The target was a DUF2188 domain-containing protein from Hyphomicrobiales.

Target sequence: MPITYHVVVAFGRDEEGNLVPMEPAEAPNAESARRRAQAAAAKHAGALAFSRTGDPNTGDFDEAKLTASYGDVDMSLLGE

Starting minibinder sequence: MEEEIRKMKKEFLKEAKKRGMSAKKARKELIKLFEDFVAKNPDEPNLEEYKEEELREAELQFFLMELRERLAKKRKKKKKNQ

Predicted starting complex, target first:
Amino acid sequence: MPITYHVVVAFGRDEEGNLVPMEPAEAPNAESARRRAQAAAAKHAGALAFSRTGDPNTGDFDEAKLTASYGDVDMSLLGE
Amino acid sequence: MEEEIRKMKKEFLKEAKKRGMSAKKARKELIKLFEDFVAKNPDEPNLEEYKEEELREAELQFFLMELRERLAKKRKKKKKNQ
Repeated sequence: MPITYHVVVAFGRDEEGNLVPMEPAEAPNAESARRRAQAAAAKHAGALAFSRTGDPNTGDFDEAKLTASYGDVDMSLLGE
Repeated sequence: MEEEIRKMKKEFLKEAKKRGMSAKKARKELIKLFEDFVAKNPDEPNLEEYKEEELREAELQFFLMELRERLAKKRKKKKKNQ
């Protein structure tokens, strides 16, 4: 069966100032992911909260669906 | 059996990251590995459930692999355009 899970990714910067994703973390729901992304953006360059829906048994996942974006992020990492 | 499937996932992910496998390929290969394991153990209760849980947990690692792939590709494009 398909599942939906919620992810938060914070962004830091490398030595050249480029945004780099930090280790993603799962959140129990979209609102929690949004709140965690907002908090992470206060400590880092920025953060994204989004969800992914798919079937881990087949490996078919939809593109990430943005829940919230705070600060400086790289949206191309979500599939665009 | 739960511990064995968890160990299989951990070892697979370690090797996939080391070899630089794409996240899409890694997902499909891990799924195949687990399906074969379940098929070999038809009398084990809840093994399908354990497989599904471990695949769900692995998805965060596959997603990180996707992010790293996209970031690396973007950095190479940036250097070429300079």

All structures and binding outcomes described here were computed, and none was measured experimentally.

## Variant 1: Glu59Val

The binder mutation Glu59Val increased predicted affinity over the starting design. Glu59, in the third helix, had formed a salt bridge with target Arg52 and a hydrogen bond with target Tyr5, while lying against the rings of target Tyr5 and Phe61. Valine gave up the polar bonds, kept both ring contacts and added target Pro56. A compact hydrophobic side chain probably suited this largely nonpolar patch better than a carboxylate. The variant became the incumbent, the best design so far and the base for further mutation.

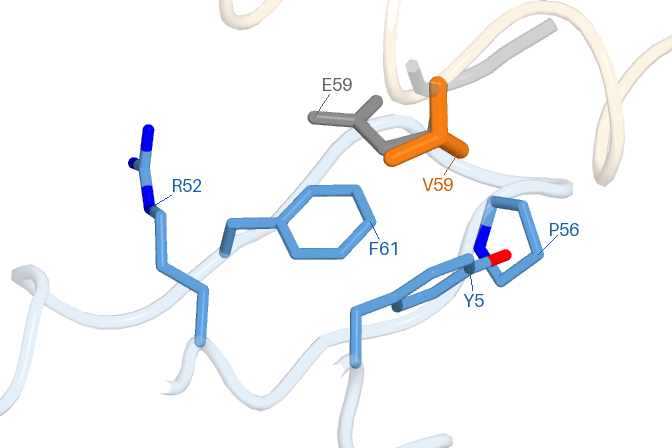
Glu59Val, with the old side chain in gray, the new one in orange, and target Tyr5, Arg52, Pro56 and Phe61 in blue. In every panel, a dashed line is a polar contact in that particular model; the description keeps to bonds found in a majority of the models.

## Variant 2: Glu66His + Leu71Phe

With Glu66His + Leu71Phe, computed binding went down sharply, and the incumbent was retained. In the binder's third helix, Glu66 had paired with target Arg52, and Leu71 had rested on target Val20 and Leu77. The variant could not be placed reliably on the target, so its contacts were unknown. Loss of the charge pair or the bulk of phenylalanine may have contributed, but the effects could not be separated.

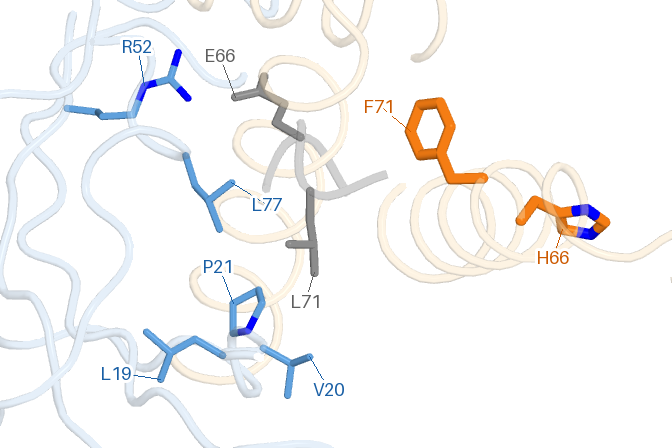
Glu66His + Leu71Phe, overlaid on the earlier design's pose, near target Val20, Arg52 and Leu77.

## Variant 3: Leu67Met

Leu67Met was superior by the score and was carried forward. At this third-helix position, both side chains touched the hydrophobic patch of target Val9, Pro21 and Leu77. Nearby, binder Leu64 gained target Pro21, binder Leu60 shifted from target Val7 to Tyr5, and binder Arg70 lost a hydrogen bond to the backbone of target Leu78. Flexible methionine may have fitted the patch more easily, although its unchanged partners offered no clear explanation.

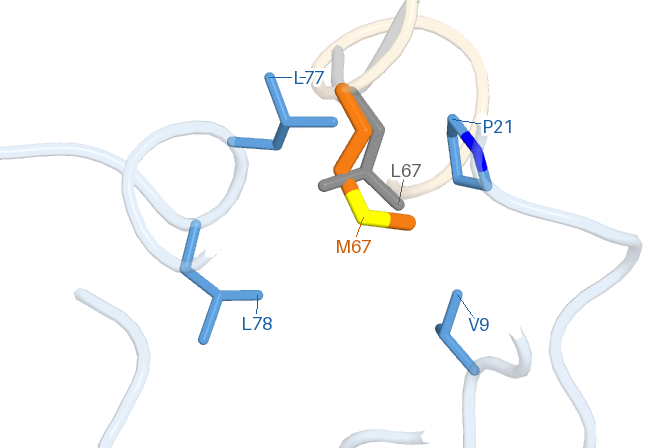
Leu67Met beside target Val9, Pro21, Leu77 and Leu78.

## Variant 4: Glu52Gln

Glu52Gln left predicted affinity essentially unchanged and was not adopted. Binder Glu52, in the third helix, had leaned against target Asn57, which glutamine only grazed. Binder Leu60 also moved from target Tyr5 back to Val7. The negative charge at binder position 52 therefore appeared to contribute little.

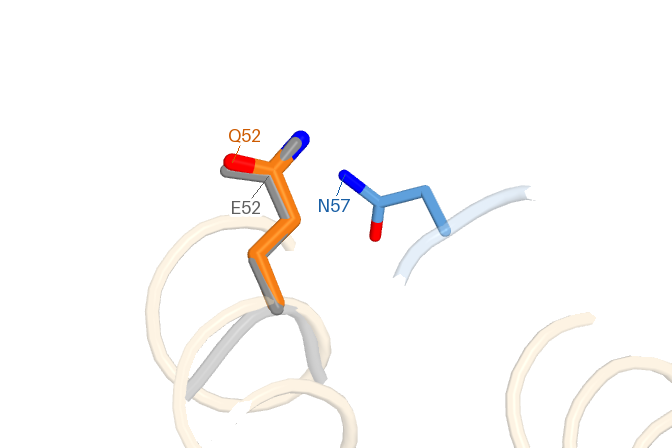
Glu52Gln next to target Asn57.

## Variant 5: Glu66Arg

Glu66Arg caused a large decrease in predicted affinity, so the incumbent stood. The charge reversal replaced the salt bridge to target Arg52 with a hydrogen bond to the backbone of target Glu80. Among other shifts, binder Ile31 left target Thr58, and the backbone of binder Arg56 lost its hydrogen bond to target Tyr5. In this sequence background, the new bond apparently did not make up for the losses.

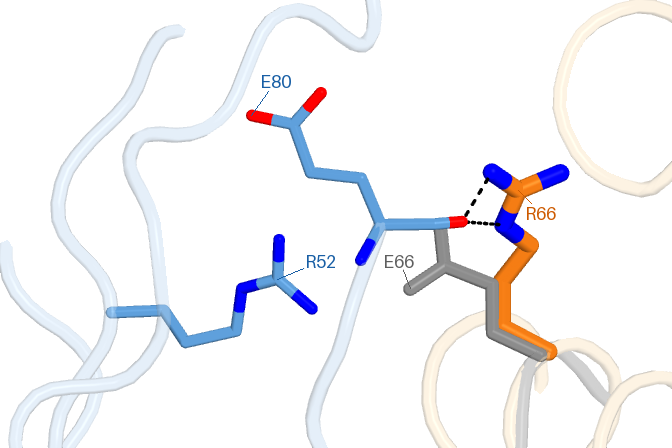
Glu66Arg with target Arg52 and Glu80.

## Variant 6: Arg56Val + Leu60Trp

Arg56Val + Leu60Trp was far inferior by the score and was discarded. In the third helix, binder Arg56 had formed a salt bridge with target Glu26 and contacted target Ile3 and Tyr5. Binder Leu60 had covered target Tyr5, Pro24, Ala25 and Glu26. No dependable model of the new complex emerged. Valine could not supply the charge pair, and tryptophan may have been too large, but neither mutation was tested alone.

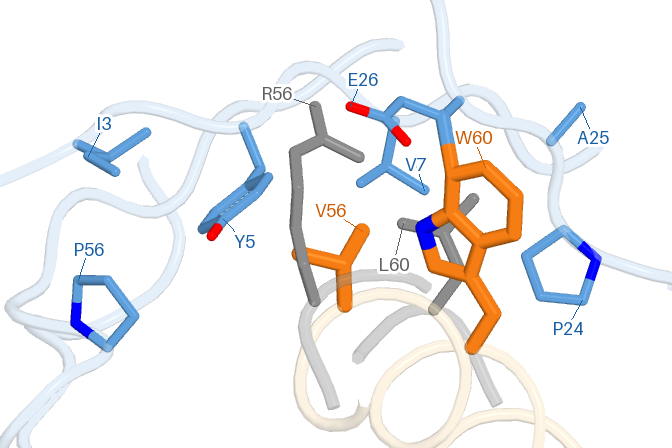
Arg56Val + Leu60Trp near target Ile3, Tyr5, Pro24, Ala25 and Glu26.

## Variant 7: Lys74Glu

Computed binding held about level with Lys74Glu, and the incumbent kept its lysine. This third-helix residue had formed a salt bridge with target Asp74 and a hydrogen bond with target Ser76, whereas glutamate simply lay against the serine. Meanwhile, binder Arg70 gained a salt bridge with target Glu63. Either the lysine's bonds mattered little or such rearrangements offset their loss.

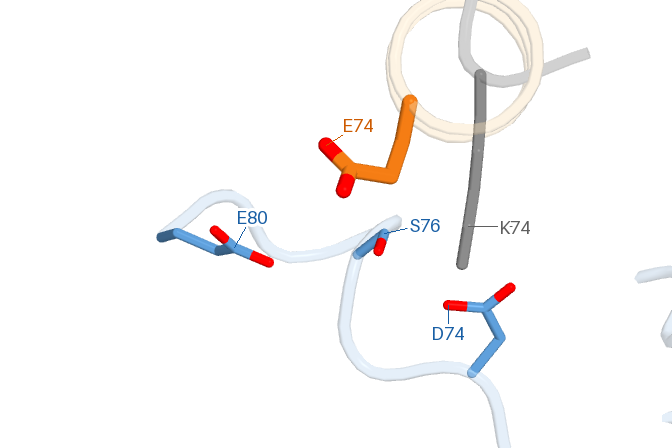
Lys74Glu alongside target Asp74, Ser76 and Glu80.

## Variant 8: Phe34Leu + Leu64His

Predicted affinity increased with Phe34Leu + Leu64His, which became the incumbent. Binder position 34, in the second helix, had no persistent target contact before or after. In the third helix, binder Leu64 had touched target Pro21, Glu23 and Pro24. Histidine lay along target Met22, Glu23 and Pro24 and hydrogen-bonded to the backbone of target Pro21. A ring able to cover this loop and also bond to its backbone was a plausible source of the gain, though an indirect effect of Phe34Leu could not be excluded.

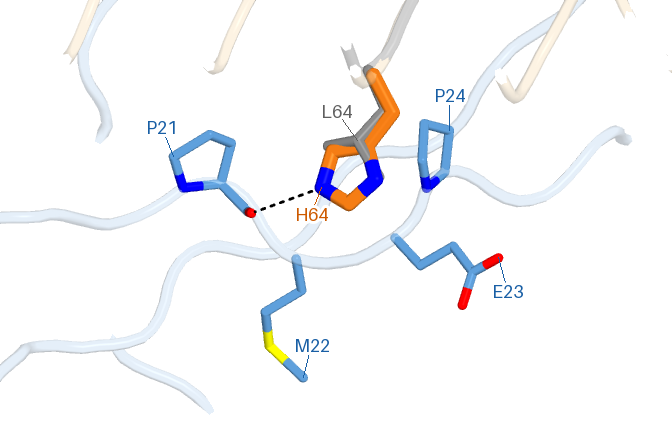
Leu64His against target Pro21, Met22, Glu23 and Pro24.

## Variant 9: Phe63Met + Glu66Arg + Leu71Gln

Phe63Met + Glu66Arg + Leu71Gln raised computed binding, and all three third-helix mutations were carried forward. Binder Met63 kept phenylalanine's contacts with target Val7 and Arg52 but not those with target Tyr5 and Phe61. Binder Arg66 traded the salt bridge with target Arg52 for contact with target Glu80 and a hydrogen bond to its backbone. Binder Gln71 retained target Val20 and Leu77, added Pro21, and hydrogen-bonded to the backbone of target Leu19. Binder Arg75 also gained a salt bridge with target Glu16.

Glu66Arg alone had been strongly unfavorable in variant 5, so its effect probably depended on the surrounding residues. This comparison could not divide the credit among the three mutations.

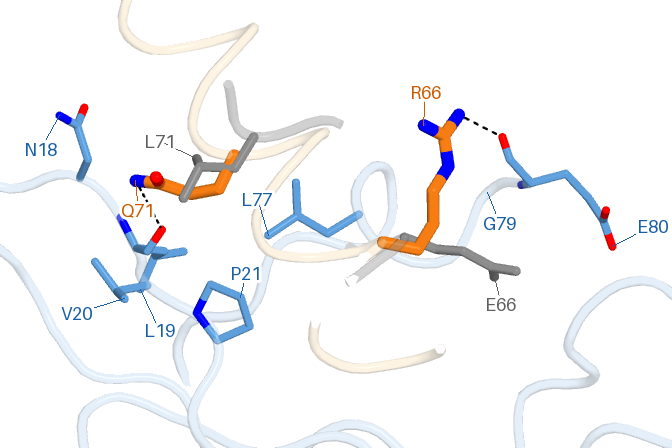
Glu66Arg + Leu71Gln with target Leu19, Val20, Pro21, Leu77 and Glu80.

## Variant 10: Met63Val

Met63Val was expected to hurt binding severely and was rejected. Binder Met63 had reached target Val7 and Arg52, whereas the valine variant had no trustworthy placement. Both phenylalanine and methionine had supported an interface here, suggesting that valine was too short to fill the site. Its β-branched shape may also have been unfavorable at this point in the helix.

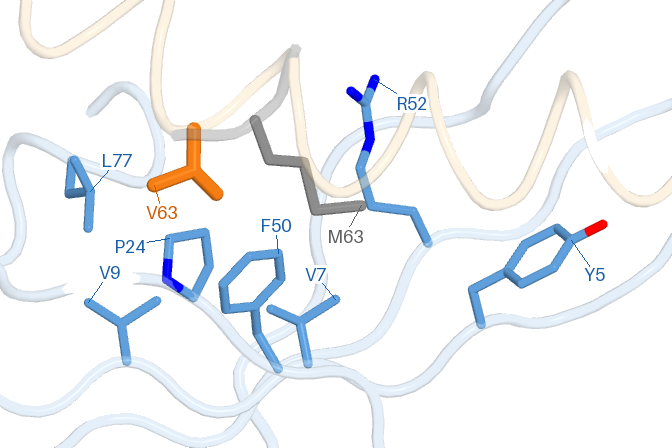
Met63Val among target Tyr5, Val7, Pro24, Phe50 and Arg52.

## Variant 11: Gln71Trp

Gln71Trp was comparable to the incumbent by the score and was not retained. Tryptophan preserved the contacts with target Val20, Pro21 and Leu77 but lost the hydrogen bond to the backbone of target Leu19. Binder His64 also lost its bond to target Pro21 and its contact with target Met22. The site evidently had room for a large ring, whose nonpolar surface may have compensated for the missing bonds.

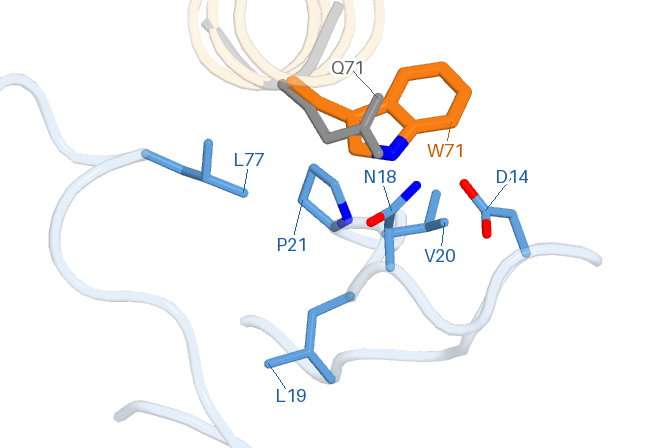
Gln71Trp beside target Leu19, Val20, Pro21 and Leu77.

## Variant 12: Ile31Thr + Leu55His + Met63Gln

Predicted affinity fell steeply with Ile31Thr + Leu55His + Met63Gln, leaving the incumbent in place. In the second helix, binder Thr31 kept isoleucine's contact with target Thr58 and added target Asn57 and Gly59. Binder position 55, in the third helix, remained marginal, brushing target Tyr5 instead of Pro56 and Asn57. Binder Gln63 left target Val7 for Pro24 and Phe50 and hydrogen-bonded to target Arg52 and the Leu78 backbone. Elsewhere, binder Val59 lost target Pro56. Placing a polar amide in a largely hydrophobic site may have cost more than its bonds returned, although the other mutations could also have been responsible.

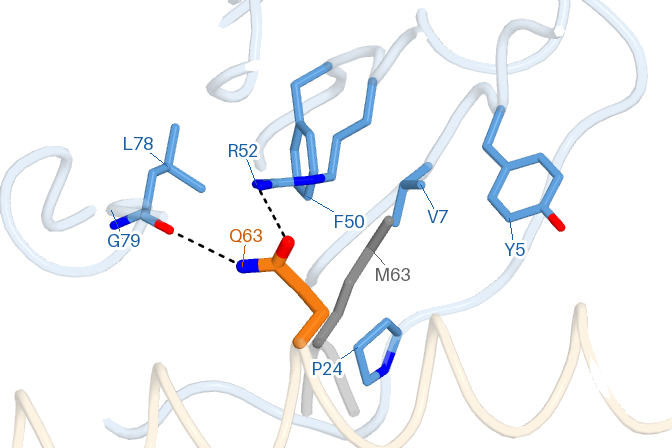
Met63Gln near target Val7, Pro24, Phe50, Arg52 and Leu78.

## Variant 13: Leu55Val + His64Lys

Leu55Val + His64Lys was much inferior by the score and was set aside. Binder Leu55 had only skimmed target Pro56 and Asn57, while binder His64 had engaged the target from Pro21 to Pro24. The new complex was too uncertain to interpret. Loss of the histidine ring seemed the likelier cause, but valine could also have weakened the helix.

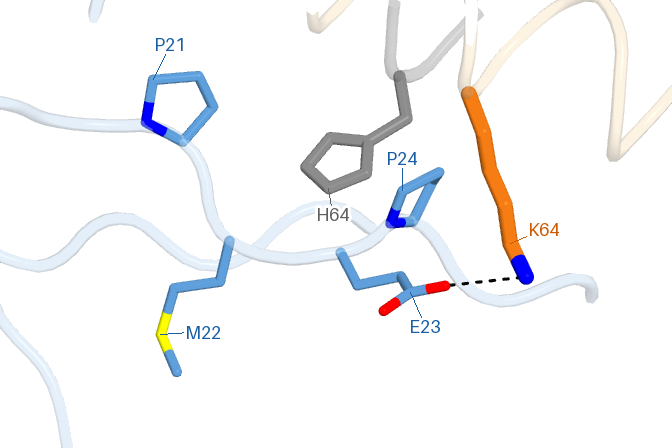
His64Lys with target Pro21, Met22, Glu23 and Pro24.

## Variant 14: Arg66Glu

The reversion Arg66Glu decreased predicted affinity, so arginine stayed. Glutamate restored the salt bridge with target Arg52 at the expense of the interactions with target Glu80. In addition, binder Met67 lost target Pro24, binder Gln71 lost target Pro21, and binder Arg70 lost its hydrogen bond to the backbone of target Ser76. This single mutation showed that the preference seen in variant 5 had reversed, perhaps because arginine now helped to seat the altered helix along the target.

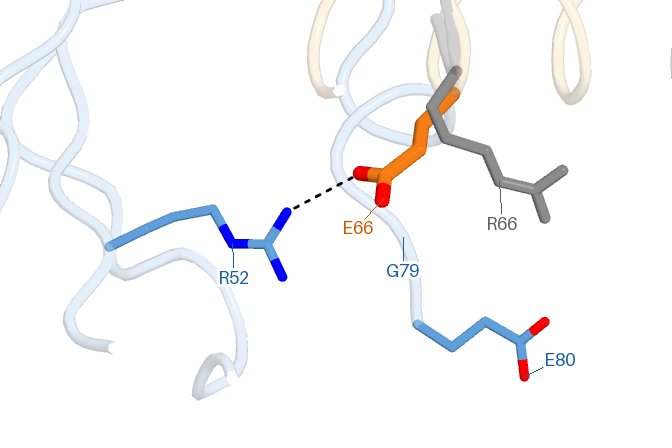
Arg66Glu near target Arg52, Gly79 and Glu80.

## Variant 15: Val59Met

Computed binding went down with Val59Met, and valine was retained. Methionine met the same target residues, Tyr5, Pro56 and Phe61, but the surrounding contacts shifted. Binder Leu55 and Arg56 gained target Pro56 and Ile3, respectively, while binder Arg27, Leu60 and Gln71 lost target Phe61, Ala25 and Pro21. The longer side chain may have nudged the helix out of its preferred position, suggesting that size mattered here as well as hydrophobicity.

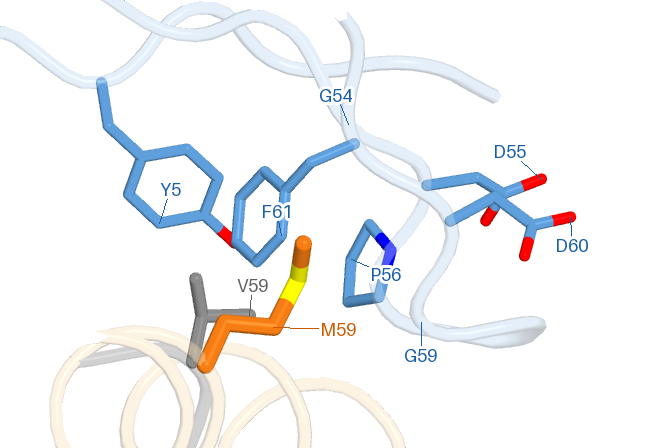
Val59Met beside target Tyr5, Pro56 and Phe61.

## Variant 16: Gln61His + Arg70His + Gln71Met

Gln61His + Arg70His + Gln71Met, all in the third helix, was expected to hurt binding greatly and was not kept. Binder Gln61 had made only glancing contact with target Glu23, and histidine found no lasting partner. Binder His70 kept target Leu77 but lost arginine's contact with target Gly79 and its bond to the Ser76 backbone. Binder Met71 kept target Val20 and Pro21 but lost target Leu77 and the bond to the Leu19 backbone. These combined losses probably loosened this end of the interface, though no single mutation could be blamed.

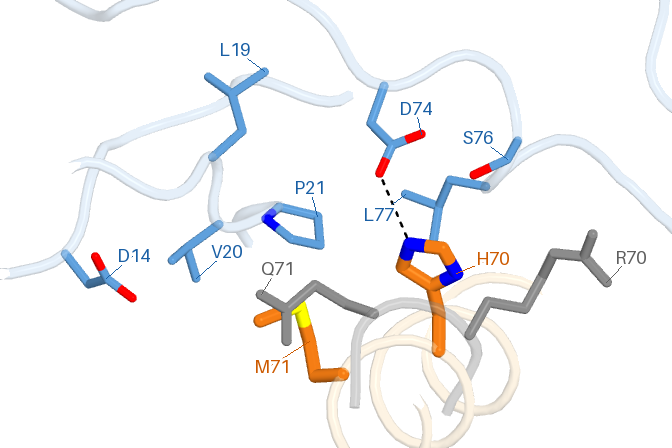
Arg70His + Gln71Met with target Leu19, Val20, Pro21, Ser76 and Leu77.

## Variant 17: Glu35Leu + Val59Met

Glu35Leu + Val59Met produced a large drop in predicted affinity, and the incumbent was unchanged. Binder Glu35, in the second helix, had made no consistent target contact, whereas binder Val59 had sat against target Tyr5, Pro56 and Phe61. The variant's position on the target could not be established. Val59Met alone had cost less, so Glu35Leu may have added a penalty through the binder's own fold, which the contacts could not confirm.

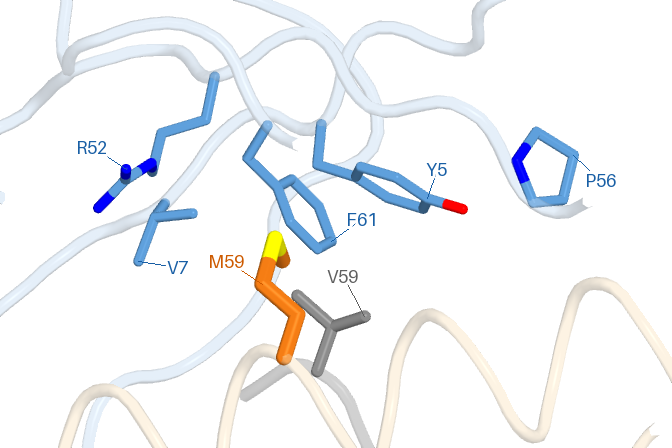
Val59Met among target Tyr5, Val7, Arg52, Pro56 and Phe61.

## Final design and target preferences

Variant 9 was the best design overall, with a confidently modelled interface and far higher predicted affinity than the start. It carried Phe34Leu + Glu59Val + Phe63Met + Leu64His + Glu66Arg + Leu67Met + Leu71Gln.

Final sequence: MEEEIRKMKKEFLKEAKKRGMSAKKARKELIKLLEDFVAKNPDEPNLEEYKEEELREAVLQFMHMRMRERQAKKRKKKKKNQ

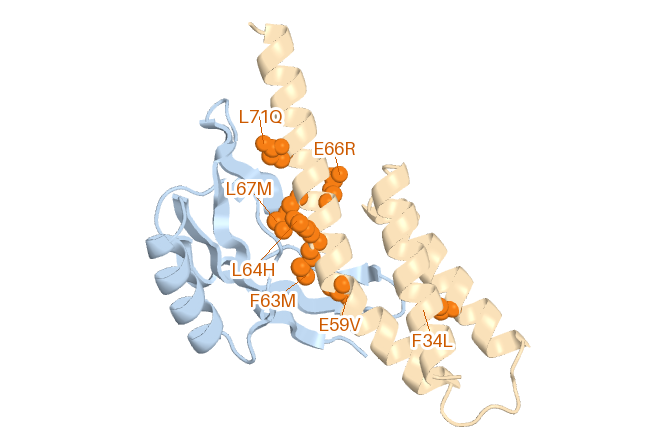
The final complex, with the target in pale blue, the binder in pale orange and the side chains that differ from the start as orange spheres.

The predictions favored an interface carried by the binder's third helix, with a hydrophobic center. Binder position 59 preferred compact valine against target Tyr5, Pro56 and Phe61. Position 63 was served by a long nonpolar side chain reaching target Val7 and Arg52, and position 67 preferred methionine over leucine against target Val9, Pro21 and Leu77. Binder Leu60 and the salt bridge from binder Arg56 to target Glu26 were retained, though they were only tested together.

Around this center, the favored design used polar side chains to bond to the target backbone: binder His64 to target Pro21, Arg66 to target Glu80, Arg70 to target Ser76 and Gln71 to target Leu19. Of these, only Arg66 showed an advantage in a single-mutation comparison, and only after other positions had changed. Binder position 71 also accepted tryptophan, and positions 52 and 74 tolerated changes in charge.

The predictions argued against glutamate or methionine at binder position 59, valine at 63, and choosing the charge at 66 without regard to its neighbors. With less certainty, because they came in combinations, they also disfavored valine at 56, tryptophan at 60, glutamine at 63, lysine at 64 and histidine at 70.